The target is a bacterial thioredoxin-dependent peroxiredoxin: MSELREGDTAPAISLPRDGGSTVILADLRGPVVVYFYPRDDTPGCTTEAIGFTDQLAAFAASGATILGVSKDTVTKHEKFIAKHDLKIALLSDADGDVCERYGVWGEKKMYGKVFMGIERTTFLINDGKIAKIWRKVKVPGHVDDVLDTIRAL

The starting design is a 77-residue minibinder: EPSYYDKKEQMEKLKKELKKQYDESMKGFDPEEEGENEYMVMLMDILEWLFDKYEYYLSEEEVEEAVKEVAEEVESQ

The site includes the target's stretch from Pro38 to Thr47, a hydrophobic patch formed by Met110, Tyr111 and Phe115, and basic residues such as Arg39, Lys108 and Arg120. The binder lays its second helix across this surface, supported by its first and third. All structures and effects described here are inferred from computed predictions, not measured. Each variant is compared with the template, the best design so far.

## Position 38

Is E38Q a help, a hindrance or neither for binding? Neither, really, in the prediction. On helix 2, Glu38 only grazes target Arg39, while glutamine hydrogen-bonds to it with no evident benefit. The starting design remains the template.

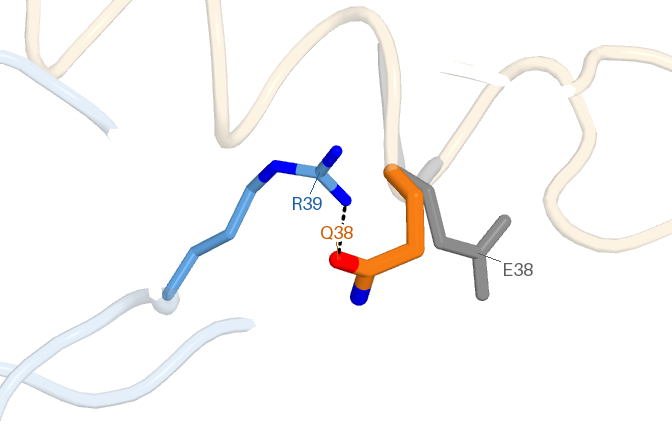
E38Q beside target Arg39, with the old side chain gray, the new one orange and the target blue. The close-ups each come from a single predicted structure, whose polar contacts are dashed; the text goes by what most predictions agree on, which may be fewer bonds.

## Position 33

Does E33K favour or disfavour binding? It is predicted to do neither. This binder loop position makes no lasting target contact with either side chain, which probably explains why reversing its charge is tolerated. The swap is not kept.

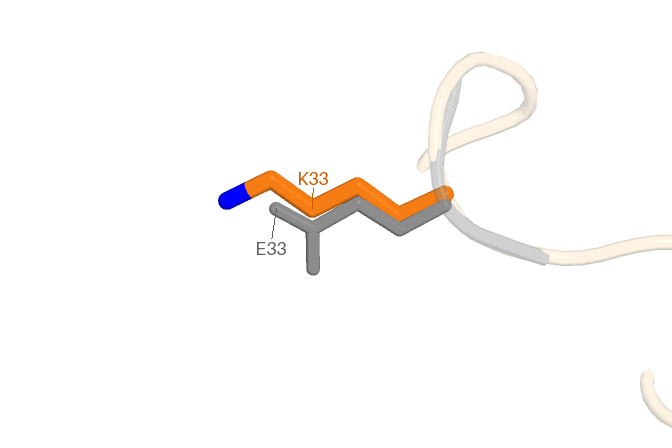
E33K, with no target residue near enough to draw.

## Position 41

Is binding diminished in the V41M variant? Yes, predicted binding is diminished. The binder's Val41 nestles against target Pro38, Arg39 and Phe115. Methionine keeps Phe115 and reaches target Gly117 but leaves the other two, suggesting that a compact, branched side chain fits better.

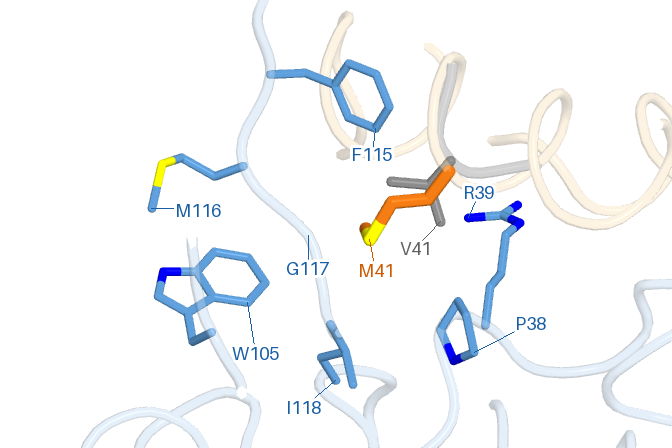
V41M among target Pro38, Arg39, Phe115 and Gly117.

## Positions 24, 45 and 67

What is the verdict on E24I/D45N/V67L? A large hindrance to modelled binding. The binder's Asp45 forms a salt bridge with target Arg120 and hydrogen-bonds to target Thr42 and the backbone of Gly44 and Cys45. Neutral asparagine loses all these bonds. Ile24 also gives up a salt bridge to target Lys83, and Leu67 only brushes target Tyr111, so no single swap can take the blame.

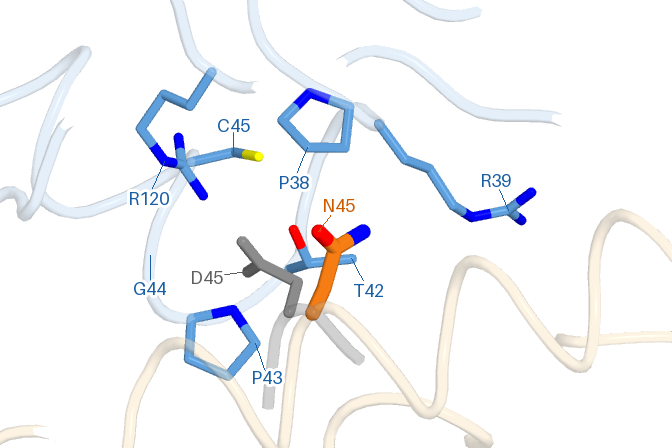
D45N near target Thr42, Gly44, Cys45 and Arg120.

## Positions 37, 43 and 67

Does N37F/L43M/V67D favour or disfavour binding? It strongly disfavours predicted binding. In the template, Asn37 hydrogen-bonds to the backbone of target Met116, while Leu43 and Val67 rest on target Met110 and Tyr111 respectively. The variant cannot be placed reliably on the target, so there are no new contacts to explain the drop.

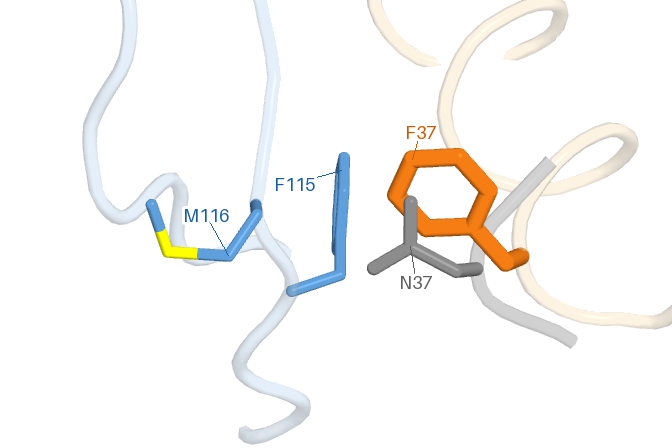
N37F with target Phe115 and Met116.

## Position 47

Is binding diminished by L47F? No, it is predicted to be enhanced. Leu47 on helix 2 touches target Met110 and Tyr111, whereas phenylalanine settles on Met110 alone. Aromatic rings pair well with methionine, which may account for the gain. Binder Met40 also picks up target Tyr111, and binder Glu64 picks up Met110. This variant becomes the template.

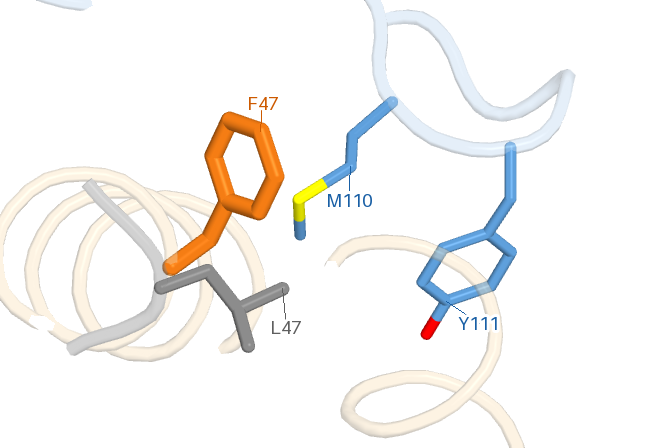
L47F beside target Met110 and Tyr111.

## Positions 21, 41 and 64

Is Q21M/V41A/E64R a help, a hindrance or neither? A major hindrance, as computed. Met21 preserves the contact with target Pro43, but Ala41 loses nearly all of valine's packing, and Arg64 leaves target Met110 while staying on Tyr111. Lost packing is a plausible cause, though the swaps cannot be separated.

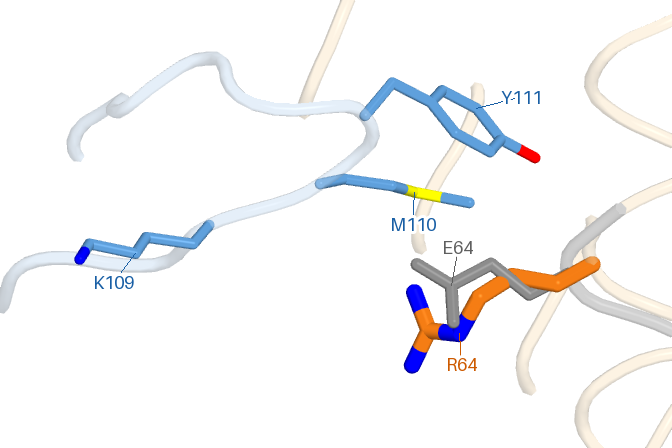
E64R near target Lys109, Met110 and Tyr111.

## Position 76

Does S76A favour or disfavour binding? Neither, by the prediction. At the end of the binder's third helix, neither serine nor alanine steadily engages the target, and the template stays as it is.

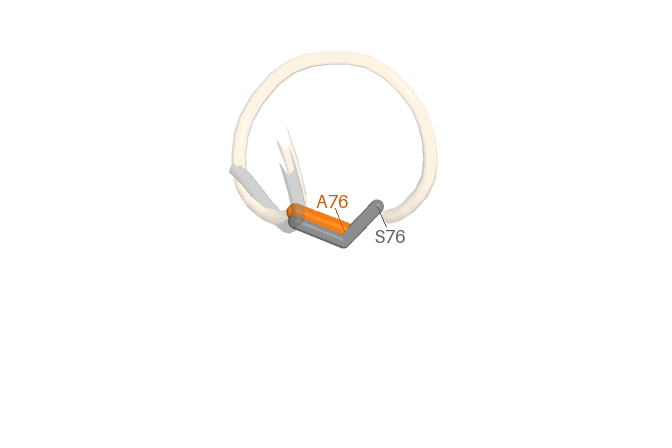
S76A, with no target residue in drawing range.

## Position 7

Is binding diminished in the K7R variant? No, expected binding is about the same. This helix 1 swap preserves the positive charge at a position with no stable target contact before or after. It is not carried forward.

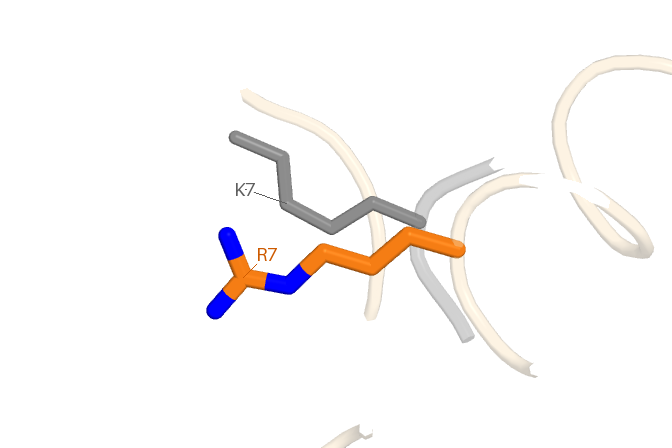
K7R, with no target residue close enough to show.

## Positions 28, 34 and 37

Does G28A/E34N/N37Y help or hinder? It greatly hinders predicted binding. The binder's Glu34 trades salt bridges with target Arg39 and Lys76 for asparagine's hydrogen bonds. Tyr37 reaches target Trp105 but lacks the bond to the Met116 backbone, and Ala28 touches target Asp41 where glycine's backbone bonded to Arg39. Any of these changes could contribute.

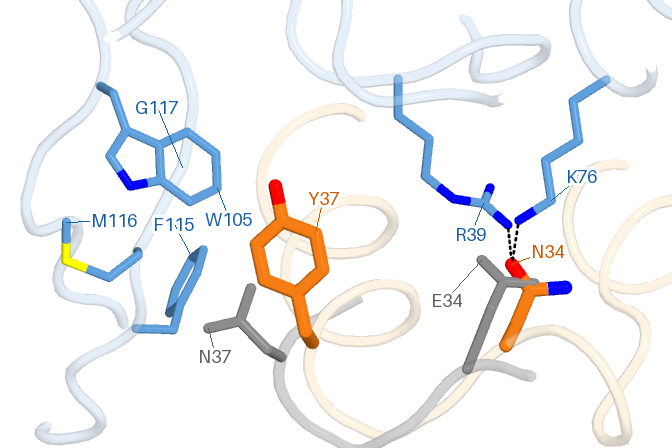
N37Y and E34N among target Arg39, Lys76, Trp105 and Met116.

## Position 45

Does D45A favour or disfavour binding? It disfavours modelled binding. Alanine still touches target Thr42 but cannot make aspartate's hydrogen bonds or its salt bridge to target Arg120. Because this swap comes alone, it is good evidence that the carboxylate matters here.

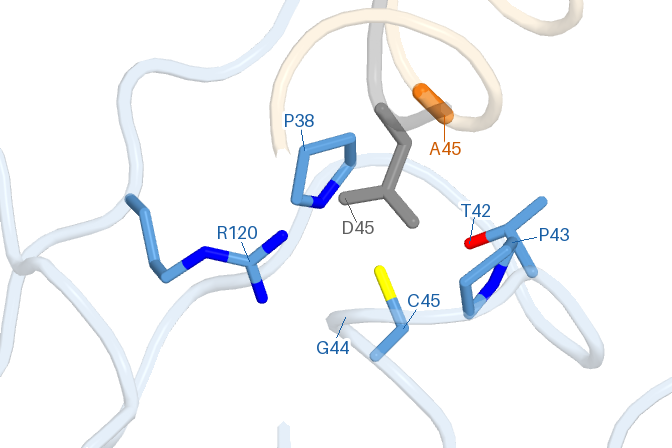
D45A facing target Thr42, Gly44, Cys45 and Arg120.

## Positions 28, 44 and 49

Is binding diminished in G28S/M44G/W49F? No, computed binding is enhanced. Binder Ser28 hydrogen-bonds to target Asp41, and Phe49 covers target Pro43 and Gly44 as tryptophan did. Removing the binder's Met44 side chain sacrifices packing against target Lys108, Met110 and Phe115, but binder Glu48 now forms salt bridges with target Lys108 and Arg120, perhaps because it has more room. The credit belongs to the set, and all three swaps enter the template.

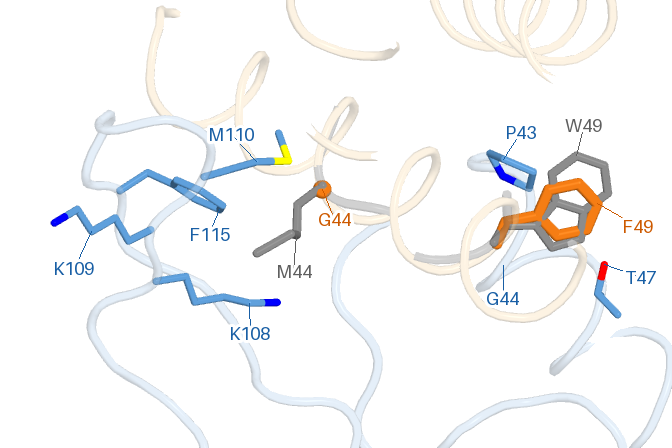
W49F and M44G with target Pro43, Gly44, Lys108 and Met110.

## Positions 34, 44 and 47

What is the verdict on E34D/G44M/F47L? A hindrance to predicted binding. Asp34 keeps both of glutamate's salt bridges, while the other swaps restore starting residues. Met44 regains its packing as binder Glu48 loses target Lys108, and Leu47 only skims target Met110 and Tyr111. This fits the idea that Met44 obstructs Glu48, without isolating it.

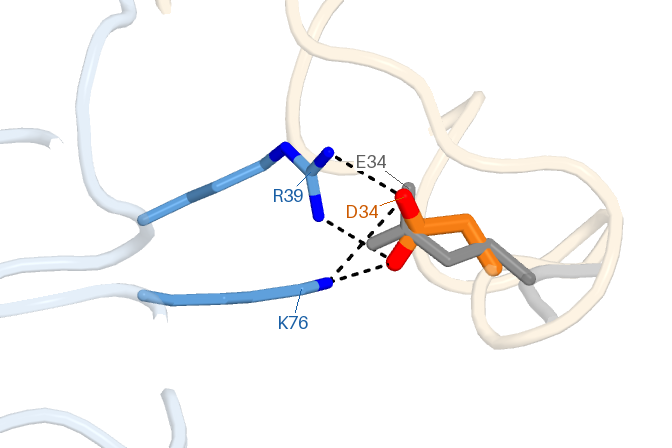
E34D with target Arg39 and Lys76.

## Positions 43, 49 and 64

Does L43M/F49N/E64A favour or disfavour binding? It is expected to disfavour it. Met43 has less contact with target Met110 than leucine had, and Ala64 loses Met110 and the hydrogen bond to target Tyr111's backbone. Asn49 still meets target Pro43 and Gly44, but offers less nonpolar surface. Together they probably loosen the packing.

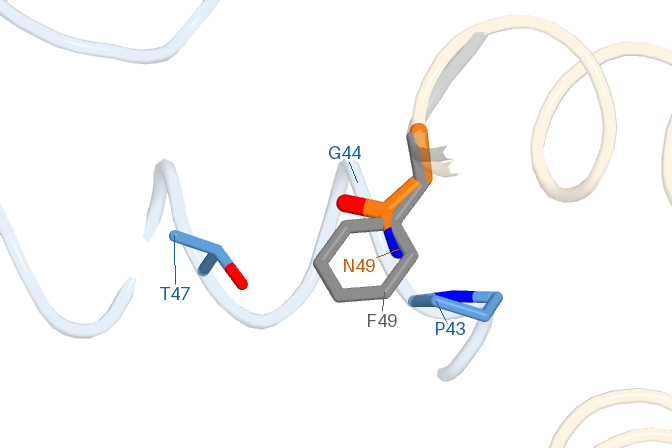
F49N beside target Pro43, Gly44 and Thr47.

## Positions 24, 37 and 52

Is binding diminished in E24K/N37D/D52A? No, it is predicted to be about the same. The binder gives up salt bridges from Glu24 to target Lys83 and from Asp52 to target Lys138, along with Asn37's hydrogen bond to target Met116. The contacts do not explain why this costs so little, though these bonds may simply be dispensable. The template is unchanged.

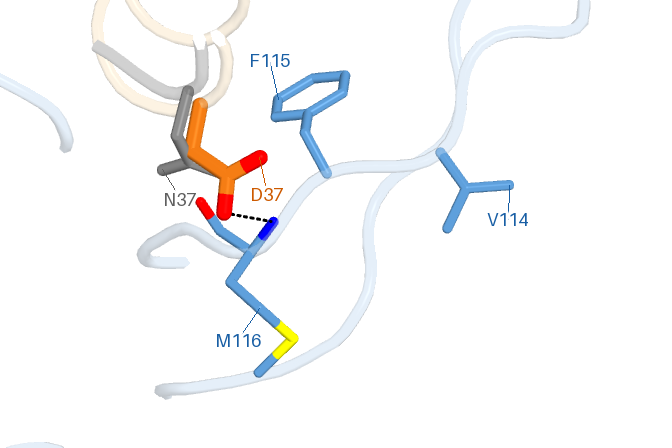
N37D near target Val114, Phe115 and Met116.

## Position 38 again

Is E38L a help, a hindrance or neither? A large hindrance in the prediction. Leucine leans on target Arg39, which glutamate only grazed, while binder Gln21, Glu24 and Glu36 lose contacts with target Pro43, Lys83 and Lys113 respectively. Since glutamine is tolerated in the starting design, the trouble may be a hydrophobic side chain shifting the binder, more than the missing charge.

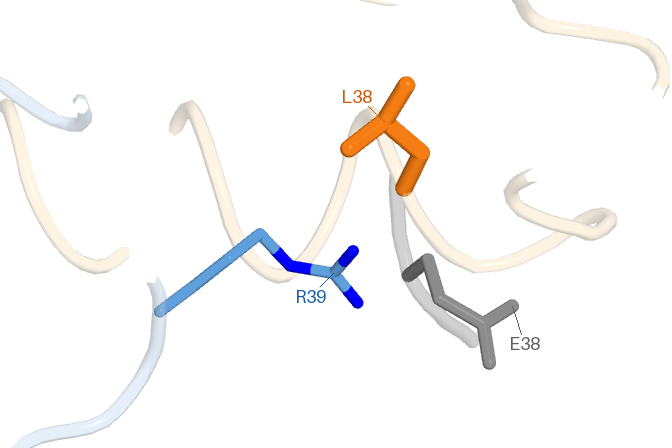
E38L beside target Arg39.

## Positions 38, 48 and 68

Does E38D/E48I/K68P favour or disfavour binding? It disfavours computed binding. Asp38, like glutamate, hardly reaches target Arg39, but Ile48 forfeits the salt bridges to target Lys108 and Arg120. Pro68 keeps lysine's contact with target Tyr111, though proline may strain helix 3. The individual costs are unresolved, and none of the swaps is kept.

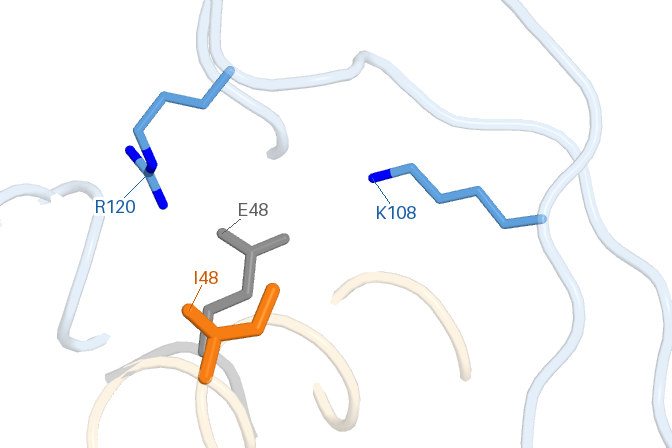
E48I with target Lys108 and Arg120.

## What this target wants

The best design carries G28S/M44G/L47F/W49F and is predicted to bind far better than the start, with a confidently modelled interface: EPSYYDKKEQMEKLKKELKKQYDESMKSFDPEEEGENEYMVMLGDIFEFLFDKYEYYLSEEEVEEAVKEVAEEVESQ

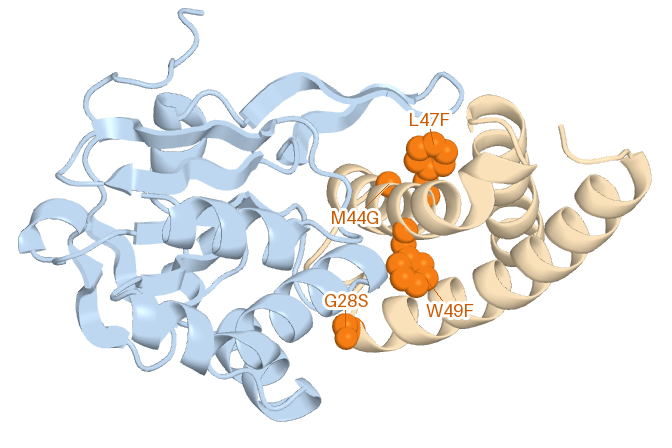
The final complex, with the target pale blue, the binder pale orange and side chains that differ from the start as orange spheres.

The predictions favour an interface carried by helix 2, combining acidic side chains with well-fitted hydrophobic ones. Single swaps give the firmest lessons: aspartate at binder position 45 for target Thr42, Arg120 and the nearby backbone, valine at 41 against target Pro38, Arg39 and Phe115, and phenylalanine at 47 on target Met110.

Combined swaps more tentatively support serine at binder position 28, glycine at 44 paired with glutamate at 48, an aromatic ring at 49, and acidic residues at 34 and 64. Positions 7, 33 and 76 appear indifferent to the swaps tried. The predictions argue against removing the carboxylate at 45, lengthening the side chain at 41 to methionine, or putting leucine at 38, where they favour polar glutamate or glutamine.